The target is a YCII-related domain-containing protein from Corallococcus.

Target sequence: MSTDGTYLAVFLSNKMSPRWRAWYAMSDDERRAKDEEGFSALRAWDEKHRDVIVYEGGPLGKTKRTSPDGVADVVNELTVFVVVRAPSHEAAAKLFENHPHFTIFPCDAVDVMPLLSGLPKA

Starting nanobody, numbered sequentially along its chain: QVQLQESGGGLVQAGGSLRLSCAASGTVSSLSPMGWYRQAPGKEREFVATISSRGNTAYADSVKGRFTISRDNAKNTVYLQMNSLKPEDTAVYYCAVDDEDDPYYPYWGQGTQVTVSS

Folding the sequences together gives this model.
Amino acid sequence: MSTDGTYLAVFLSNKMSPRWRAWYAMSDDERRAKDEEGFSALRAWDEKHRDVIVYEGGPLGKTKRTSPDGVADVVNELTVFVVVRAPSHEAAAKLFENHPHFTIFPCDAVDVMPLLSGLPKA
Amino acid sequence: QVQLQESGGGLVQAGGSLRLSCAASGTVSSLSPMGWYRQAPGKEREFVATISSRGNTAYADSVKGRFTISRDNAKNTVYLQMNSLKPEDTAVYYCAVDDEDDPYYPYWGQGTQVTVSS
């Protein structure tokens, strides 16, 4: 359980999945129309849940991995993140049912995890 | 910016073979998945095959066992070996590469025509 009821949601995408393959198959015009529809739906979702969004987040770019062996370029599935507040882990996860990232954009899943130490205080 | 150049298309009789190539130039990451899509006249563009930088592949059911995708990461080039071609394979074939900075908008080539006569 999160110490202050905050959760990290990270959307996952396998770019070789059927959902992503269908997205890539669309024409540029079709994809632009879906993008406009999706952006509008994301704004609506954000407005509906404004009271519980702690950090709006957004899309994630290229990944560098730092390890004892140094810094490398790698590919992972992490695509978009947001931080929310919720009364339970189950409630936090249910916020993302039917999210526009699944219904319009081709994300495959979202992992919702408590921030065990919470967010830094101001 | 990324430029994609397809080659290897042409006219072939049913049962024949063709090998398509797509070379990527510019700032393309060798870690990005690459793939082939096709569009026949009056039809929507459809997925054909994709390959990851590590060599993992996926194929449309309609081409499994007949088409083989491969890549040369050092040359940023993807290949599509097409065997046992059928008239239904007639289409413009496009290669695509994932844009790691905007994965929703891949880079596309101009396409190469494949025509399979009966």
């Amino acid at each position: 359980m999160s110490t202050d009821g905050t959760y990290l949601a990270v959307f996952l995408s396998n770019k070789m999945s059927p959902r992503w393959r269908a997205w890539y198959a669309m024409s540029d015009d079709e994809r632009r129309a879906k993008d406009e529809e999706g952006f509008s739906a994301l704004r609506a979702w954000d407005e509906k849940h404004r009271d519980v969004i702690v950090y709006e987040g957004g899309p994630l770019g290229k990944t560098k991995r730092t390890s004892p062996d140094g810094v490398a370029d790698v590919v992972n599935e992490l695509t978009v993140f947001v931080v929310v507040r919720a009364p339970s882990h189950e409630a936090a996860a249910k916020l993302f049912e039917n999210h526009p990232h699944f219904t319009i954009f081709p994300c495959d899943a979202v992992d919702v995890m408590p921030l065990l130490s919470g967010l830094p205080k101001a | 910016q990324v430029q994609l150049q397809e080659s290897g298309g042409g006219l072939v009789q049913a049962g024949g073979s063709l090998r398509l190539s797509c070379a990527a130039s510019g700032t393309v990451s060798s870690l990005s998945p690459m793939g082939w899509y096709r569009q026949a006249p009056g039809k929507e563009r459809e997925f054909v095959a994709t390959i990851s930088s590590r060599g993992n592949t996926a194929y449309a059911d309609s081409v499994k066992g007949r088409f083989t995708i491969s890549r040369d990461n050092a040359k940023n080039t993807v290949y599509l070996q097409m065997n046992s071609l059928k008239p239904e394979d007639t289409a413009v074939y496009y290669c695509a590469v994932d844009d790691e900075d905007d994965p929703y908008y891949p880079y596309w080539g101009q396409g190469t025509q494949v025509t399979v006569s009966s």

All structures and binding outcomes described here were predicted by computation, and none was measured in an assay.

## Candidate 1: Tyr105Ser

Tyr105, in the nanobody's CDR3 loop, lay against the target's Arg31 and Asp35 and hydrogen-bonded to the latter. Replacing it with serine caused a large predicted loss, so the starting design remained the template, the best design so far. The candidate could not be placed reliably on the target. Serine keeps a hydroxyl but lacks the ring's reach and surface, which this template probably needed.

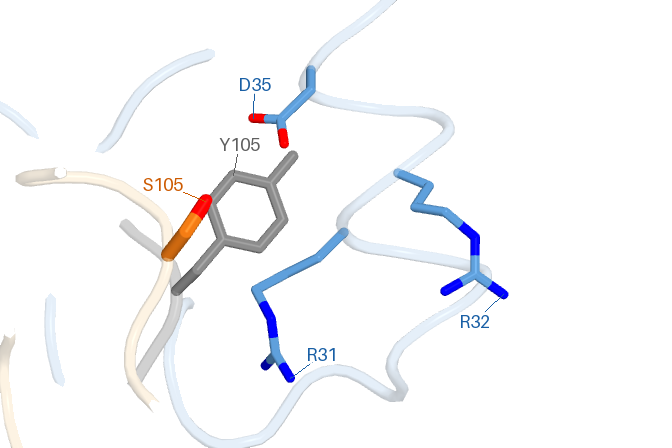
Tyr105Ser is shown near the target's Arg31, Arg32 and Asp35, with the old side chain gray, the new one orange and target residues blue. Dashes in these pictures mark polar contacts in a single prediction; the discussion ignores those that don't recur across predictions.

## Candidate 2: Tyr104Asn/Pro106Lys

In CDR3, Tyr104 nestled among the target's Trp20, Trp23, Phe105 and Pro106, with a backbone hydrogen bond to Trp23. The nanobody's own Pro106 touched target Tyr24. This pair underperformed badly in silico and gave no dependable binding geometry. Asparagine may have been too small and polar for the aromatic pocket, although lysine could share the blame.

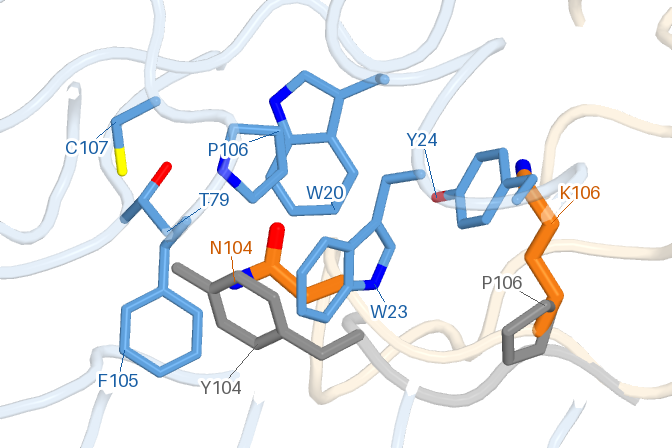
Tyr104Asn/Pro106Lys is overlaid on the template's pose, near target residues including Trp20, Trp23, Tyr24 and Phe105.

## Candidate 3: Asp101Met/Tyr104Ser

Here Tyr104 left its pocket together with a change at CDR3's Asp101, which had formed a salt bridge with target Lys62. Predicted binding was sharply reduced, and the pose was uncertain. The candidate gave up both a charge pair and a large ring, and an underfilled pocket was a plausible, though not isolated, cause.

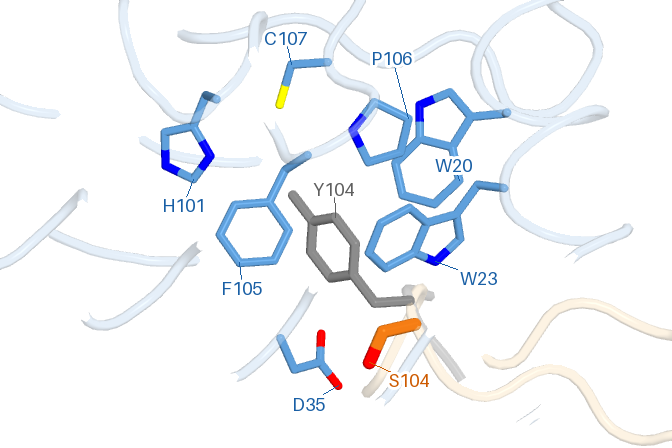
Tyr104Ser is shown among target residues including Trp20, Trp23, His101 and Phe105.

## Candidate 4: Ile51Leu/Ala58Tyr

Both CDR2 residues sat at the fringe of the interface, Ile51 grazing target Met16 and Ala58 grazing Met16 and Arg21. The mutations were predicted to weaken binding, and no trustworthy pose emerged. Such faint original contacts do little to explain the loss.

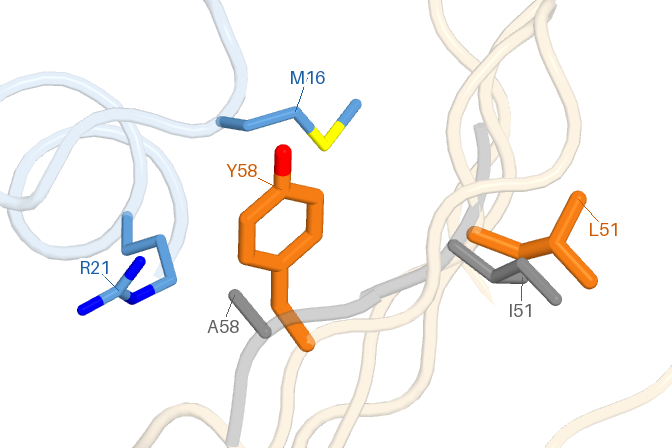
Ile51Leu and Ala58Tyr are shown beside the target's Met16 and Arg21.

## Candidate 5: Pro33Ala/Tyr105Ala

Pro33 in CDR1 only brushed target Lys15, while Tyr105 engaged target Arg31 and Asp35. The double alanine was computed to be highly unfavorable, again without a settled pose. Since shortening Tyr105 alone had already been costly in this template, its missing ring could account for the result, leaving the effect of Pro33Ala unknown.

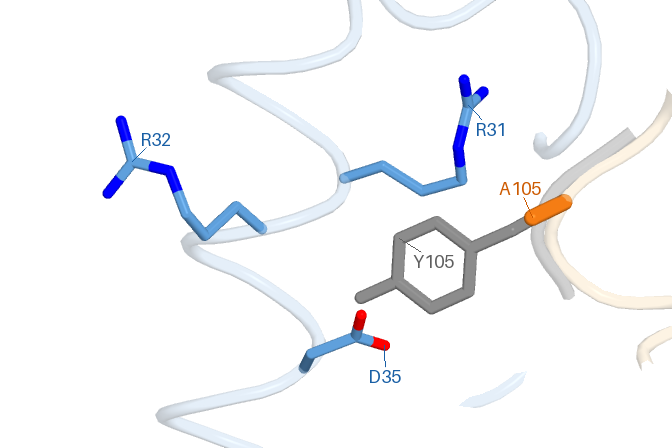
Tyr105Ala is shown near the target's Arg31, Arg32 and Asp35.

## Candidate 6: Pro103Leu

Pro103 in CDR3 rested on target Trp20, and its backbone hydrogen-bonded to target Tyr24. Leucine outperformed it in silico, and this candidate became the template.

Leu103 lost that hydrogen bond but kept Trp20 and reached the target's Pro59 and Thr79. Nearby, the nanobody's Tyr104 gained packing and a hydrogen bond with target His101, and its Asp98 settled against target Lys15. The longer hydrophobic side chain probably filled space that proline had left open, and may also have helped its neighbors seat better.

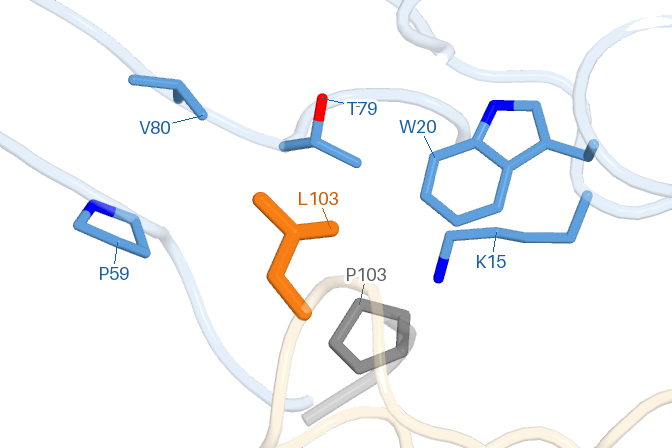
Pro103Leu is shown with the target's Lys15, Trp20, Pro59, Thr79 and Val80.

## Candidate 7: Leu103Ile/Tyr104Phe

These conservative mutations altered Leu103, which touched target Trp20, Pro59 and Thr79, and Tyr104, which now reached target His101 and Cys107 in its pocket. The result was a predicted loss.

Ile103 kept Thr79 and gained a backbone hydrogen bond to target Lys15, but lost Trp20 and Pro59. Phe104 stayed in the pocket without touching His101 or Cys107. Isoleucine branches closer to the backbone and phenylalanine lacks the hydroxyl, so either could have loosened the fit.

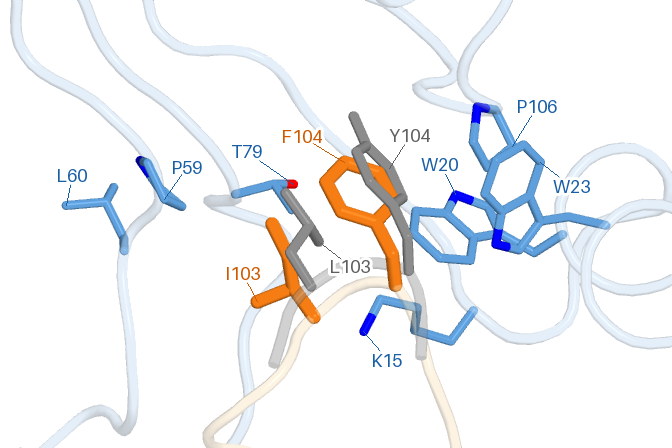
Leu103Ile and Tyr104Phe are shown with target residues including Lys15, Trp20, Trp23, Pro59 and Thr79.

## Candidate 8: Thr27Trp/Asp98Trp

Thr27 in CDR1 hardly met target Lys62, whereas Asp98 in CDR3 made a salt bridge with target Lys15 and a hydrogen bond with target Tyr24. With tryptophan at both positions, predicted binding fell steeply.

Trp27 remained marginal, and Trp98 contacted both Lys15 and Tyr24, keeping the hydrogen bond. Other contacts shifted: the nanobody's Pro33 and Ser52 left target Met16, and Tyr104 lost its bond to target His101. The added bulk may have displaced the surrounding loops.

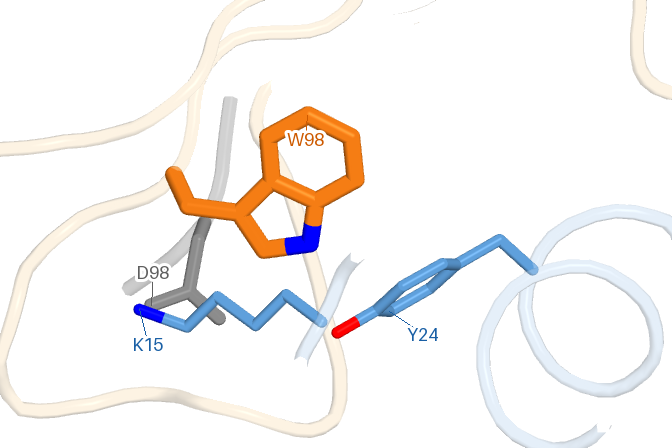
Asp98Trp is shown with the target's Lys15 and Tyr24.

## Candidate 9: Ser52His/Pro106Leu

Ser52 in CDR2 touched target Met16, and the nanobody's Pro106 touched target Tyr24. Enlarging both was computed to be unfavorable.

Each new residue kept its partner, and the nanobody's Thr27 and Asn56 gained contacts. However, Leu31, Pro33 and Asp98 lost theirs with target Val75, Met16 and Lys15, respectively. The larger side chains may have nudged the nanobody out of its best fit.

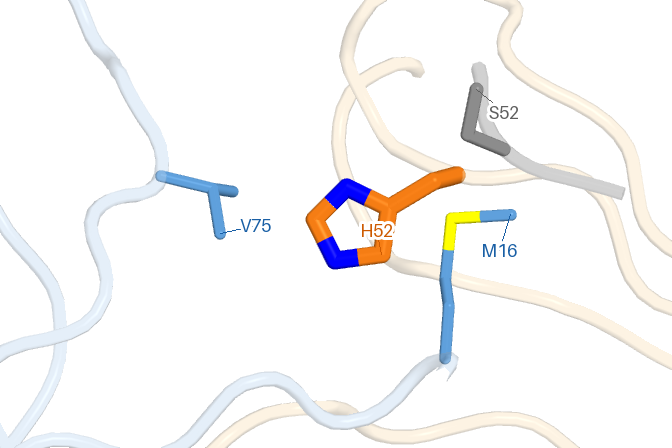
Ser52His is shown near the target's Met16 and Val75.

## Candidate 10: Thr50Leu/Glu100Met/Asp101Trp/Leu103Ser

Thr50 in CDR2 lay against target Met16. In CDR3, Glu100 and Asp101 both met target Lys62, Asp101 through a salt bridge and a hydrogen bond to its backbone, while Leu103 occupied the Trp20 patch. The combination was predicted to weaken binding greatly, and its placement was unresolved. Removing both acids beside a lysine and shrinking the leucine were plausible causes, but the effects could not be separated.

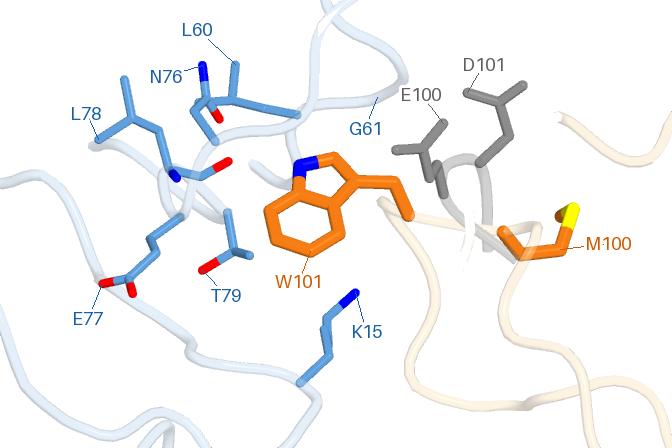
Glu100Met and Asp101Trp are overlaid on the template's pose, near target residues including Lys15, Leu60, Gly61 and Thr79.

## Candidate 11: Glu100Asn/Leu103Glu

Glu100 had rested against target Lys62, and Leu103 against target Trp20, Pro59 and Thr79. A large predicted loss followed, with no reliable pose. Burying a carboxylate on a mostly nonpolar patch costs it favorable interactions with water, making Leu103Glu the likelier culprit, though it was not tested alone.

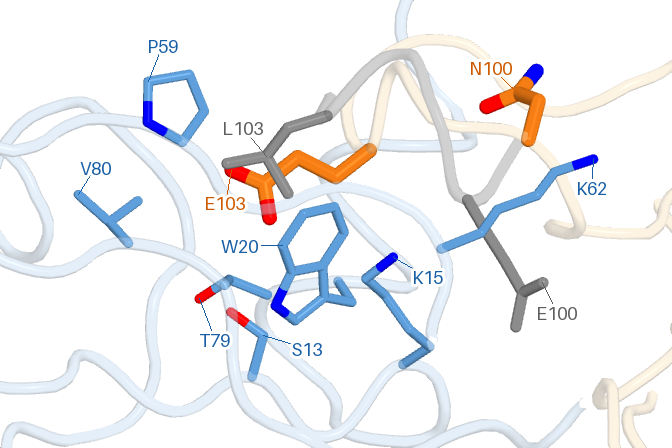
Glu100Asn and Leu103Glu are shown with target residues including Trp20, Pro59, Lys62 and Thr79.

## Candidate 12: Tyr105Ser

The first candidate's mutation returned, now in the template carrying Leu103, where Tyr105 touched and hydrogen-bonded to target Asp35. Predicted binding was essentially unchanged, and the template was kept.

Ser105 made no lasting target contact, while the nanobody's Pro106 picked up target Arg31. Better anchoring by Leu103 had probably made the tyrosine dispensable. A mutation's effect can thus depend heavily on the sequence around it.

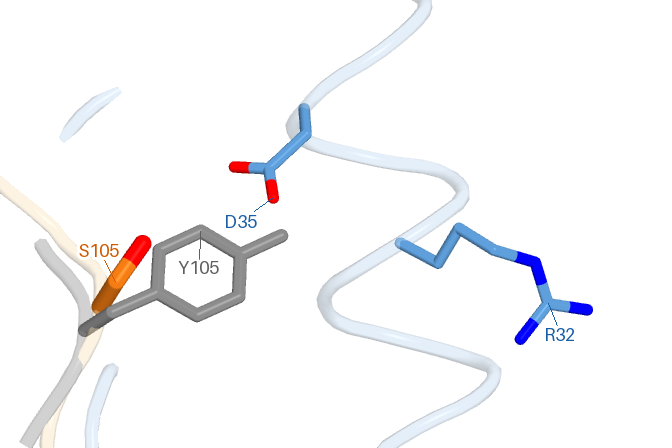
Tyr105Ser is shown near the target's Arg32 and Asp35.

## Candidate 13: Asp101Ser/Tyr104Arg

Asp101 was paired with target Lys62, and Tyr104 filled the aromatic pocket. This candidate performed about as well as the template in silico and was not carried forward.

Ser101 scarcely reached Lys62, but the nanobody's Asp99 took over the salt bridge. Arg104 lost target His101 and Cys107, yet kept the rest of the pocket and formed a salt bridge with target Asp35. Arginine's long chain and flat, charged tip can lie against aromatic rings, which may explain why it was tolerated where candidates with asparagine or serine fared poorly, albeit in an earlier template.

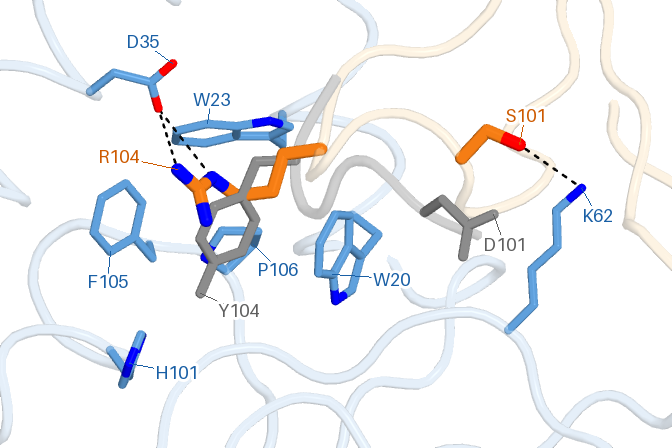
Asp101Ser and Tyr104Arg are shown with target residues including Trp20, Trp23, Asp35 and Lys62.

## Candidate 14: Asp98Pro/Pro106Ala

Asp98 held its salt bridge to target Lys15 and hydrogen bond to target Tyr24, and the nanobody's Pro106 also touched Tyr24. Predicted binding was improved, making this the new template.

Pro98 traded the polar bonds for packing against Lys15 and Tyr24, while Ala106 retained Tyr24. Framework Arg45 gained a hydrogen bond to the backbone of target Ala25, and the Lys62 salt bridge passed from Asp101 to Glu100. Compact residues seemed to fit well around Tyr24, and relocating the proline may have favored the bound loop shape, but neither mutation could be credited alone.

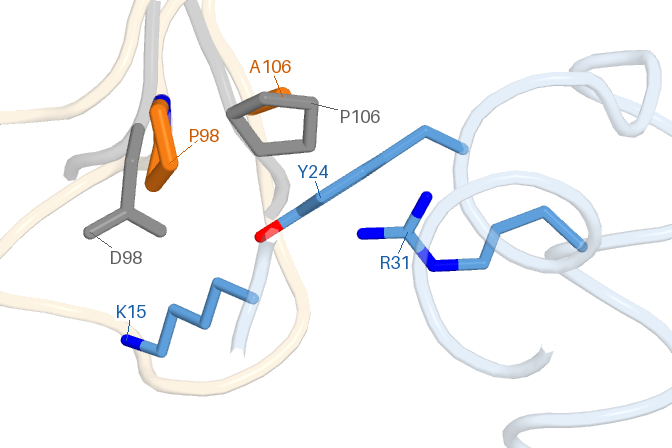
Asp98Pro and Pro106Ala are shown with the target's Lys15, Tyr24 and Arg31.

## Candidate 15: Leu31Asn

Leu31 in CDR1 lay along the target's Asp73, Val74 and Val75. Asparagine brought neither a predicted gain nor a loss, so the template stood. Asn31 still touched both valines and hydrogen-bonded to the backbone of Asp73, apparently making up for leucine's hydrophobic surface.

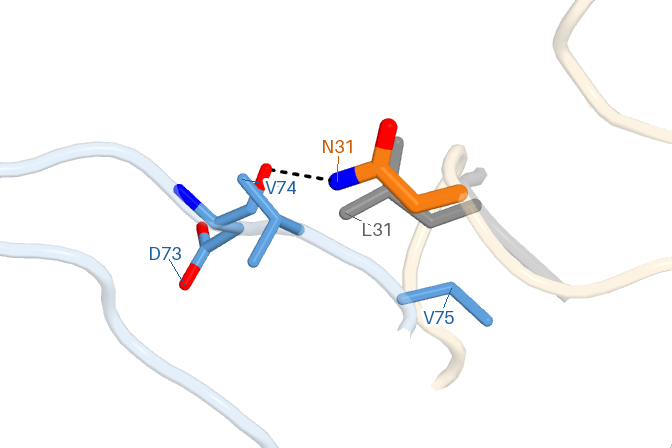
Leu31Asn is shown beside the target's Asp73, Val74 and Val75.

## Candidate 16: Leu31Asn/Ser53Asn/Arg54Pro/Tyr105Ser

Leu31 contacted the same target stretch, and Tyr105 touched target Arg31 and hydrogen-bonded to Asp35. Ser53 and Arg54 in CDR2 had no persistent partners. Together the mutations produced a predicted gain and were kept.

Asn31 hydrogen-bonded to the backbone of target Val75, and Ser105 to target Arg31. Asn53 and Pro54 stayed off the target, but the nanobody's Pro33 gained target Lys15, Asn56 replaced Ser52 against target Met16, and Glu100 lost its salt bridge. Leu31Asn had been neutral alone, as had Tyr105Ser in the preceding template, so the benefit may have come from reshaping CDR2 or from the combination.

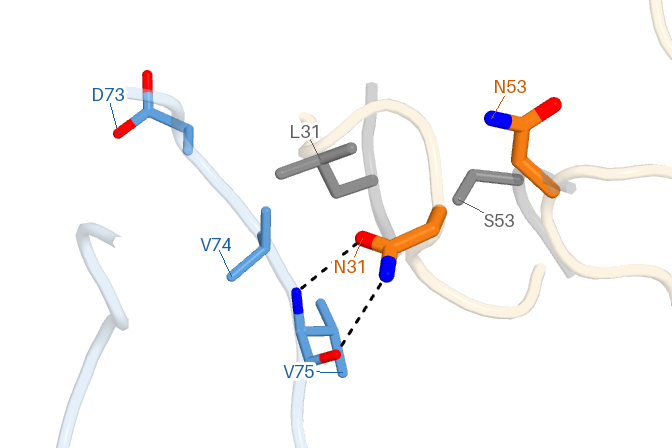
Leu31Asn and Ser53Asn are shown with the target's Asp73, Val74 and Val75.

## What the predictions favor

The best design was candidate 16, carrying Leu31Asn/Ser53Asn/Arg54Pro/Asp98Pro/Pro103Leu/Tyr105Ser/Pro106Ala. It far outperformed the starting nanobody in silico and had a confidently modelled interface.

Final sequence: QVQLQESGGGLVQAGGSLRLSCAASGTVSSNSPMGWYRQAPGKEREFVATISNPGNTAYADSVKGRFTISRDNAKNTVYLQMNSLKPEDTAVYYCAVPDEDDLYSAYWGQGTQVTVSS

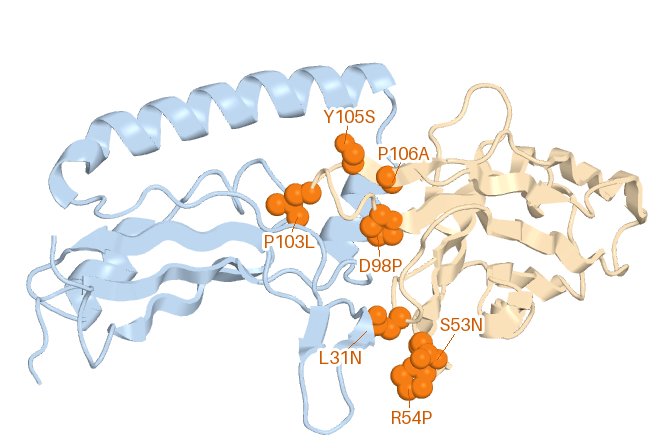
The final complex is shown with the target pale blue, the binder pale orange and side chains that differ from the start as orange spheres.

The predictions favor a binder anchored through CDR3. Position 103 suits leucine, spanning target Trp20, Pro59 and Thr79. Position 104 suits a large side chain against target Trp20, Trp23 and Phe105, with tyrosine retained and arginine tolerated. Compact residues at 98 and 106 fit around target Tyr24, and an acidic side chain near target Lys62 appears compatible without any particular salt bridge being essential.

Framework Tyr37, Arg45, Phe47 and Trp108, never varied, support this core along target Arg21 and Tyr24 to Met26, while Pro33, Thr50 and Asn56 cover target Met16. Positions 31 and 105 accept smaller polar residues, the latter only in templates with Leu103.

Judging mostly from combined mutations, the predictions disfavor small polar or acidic residues at 103, small ones at 104, and added bulk at 52, 58, 98 or 106.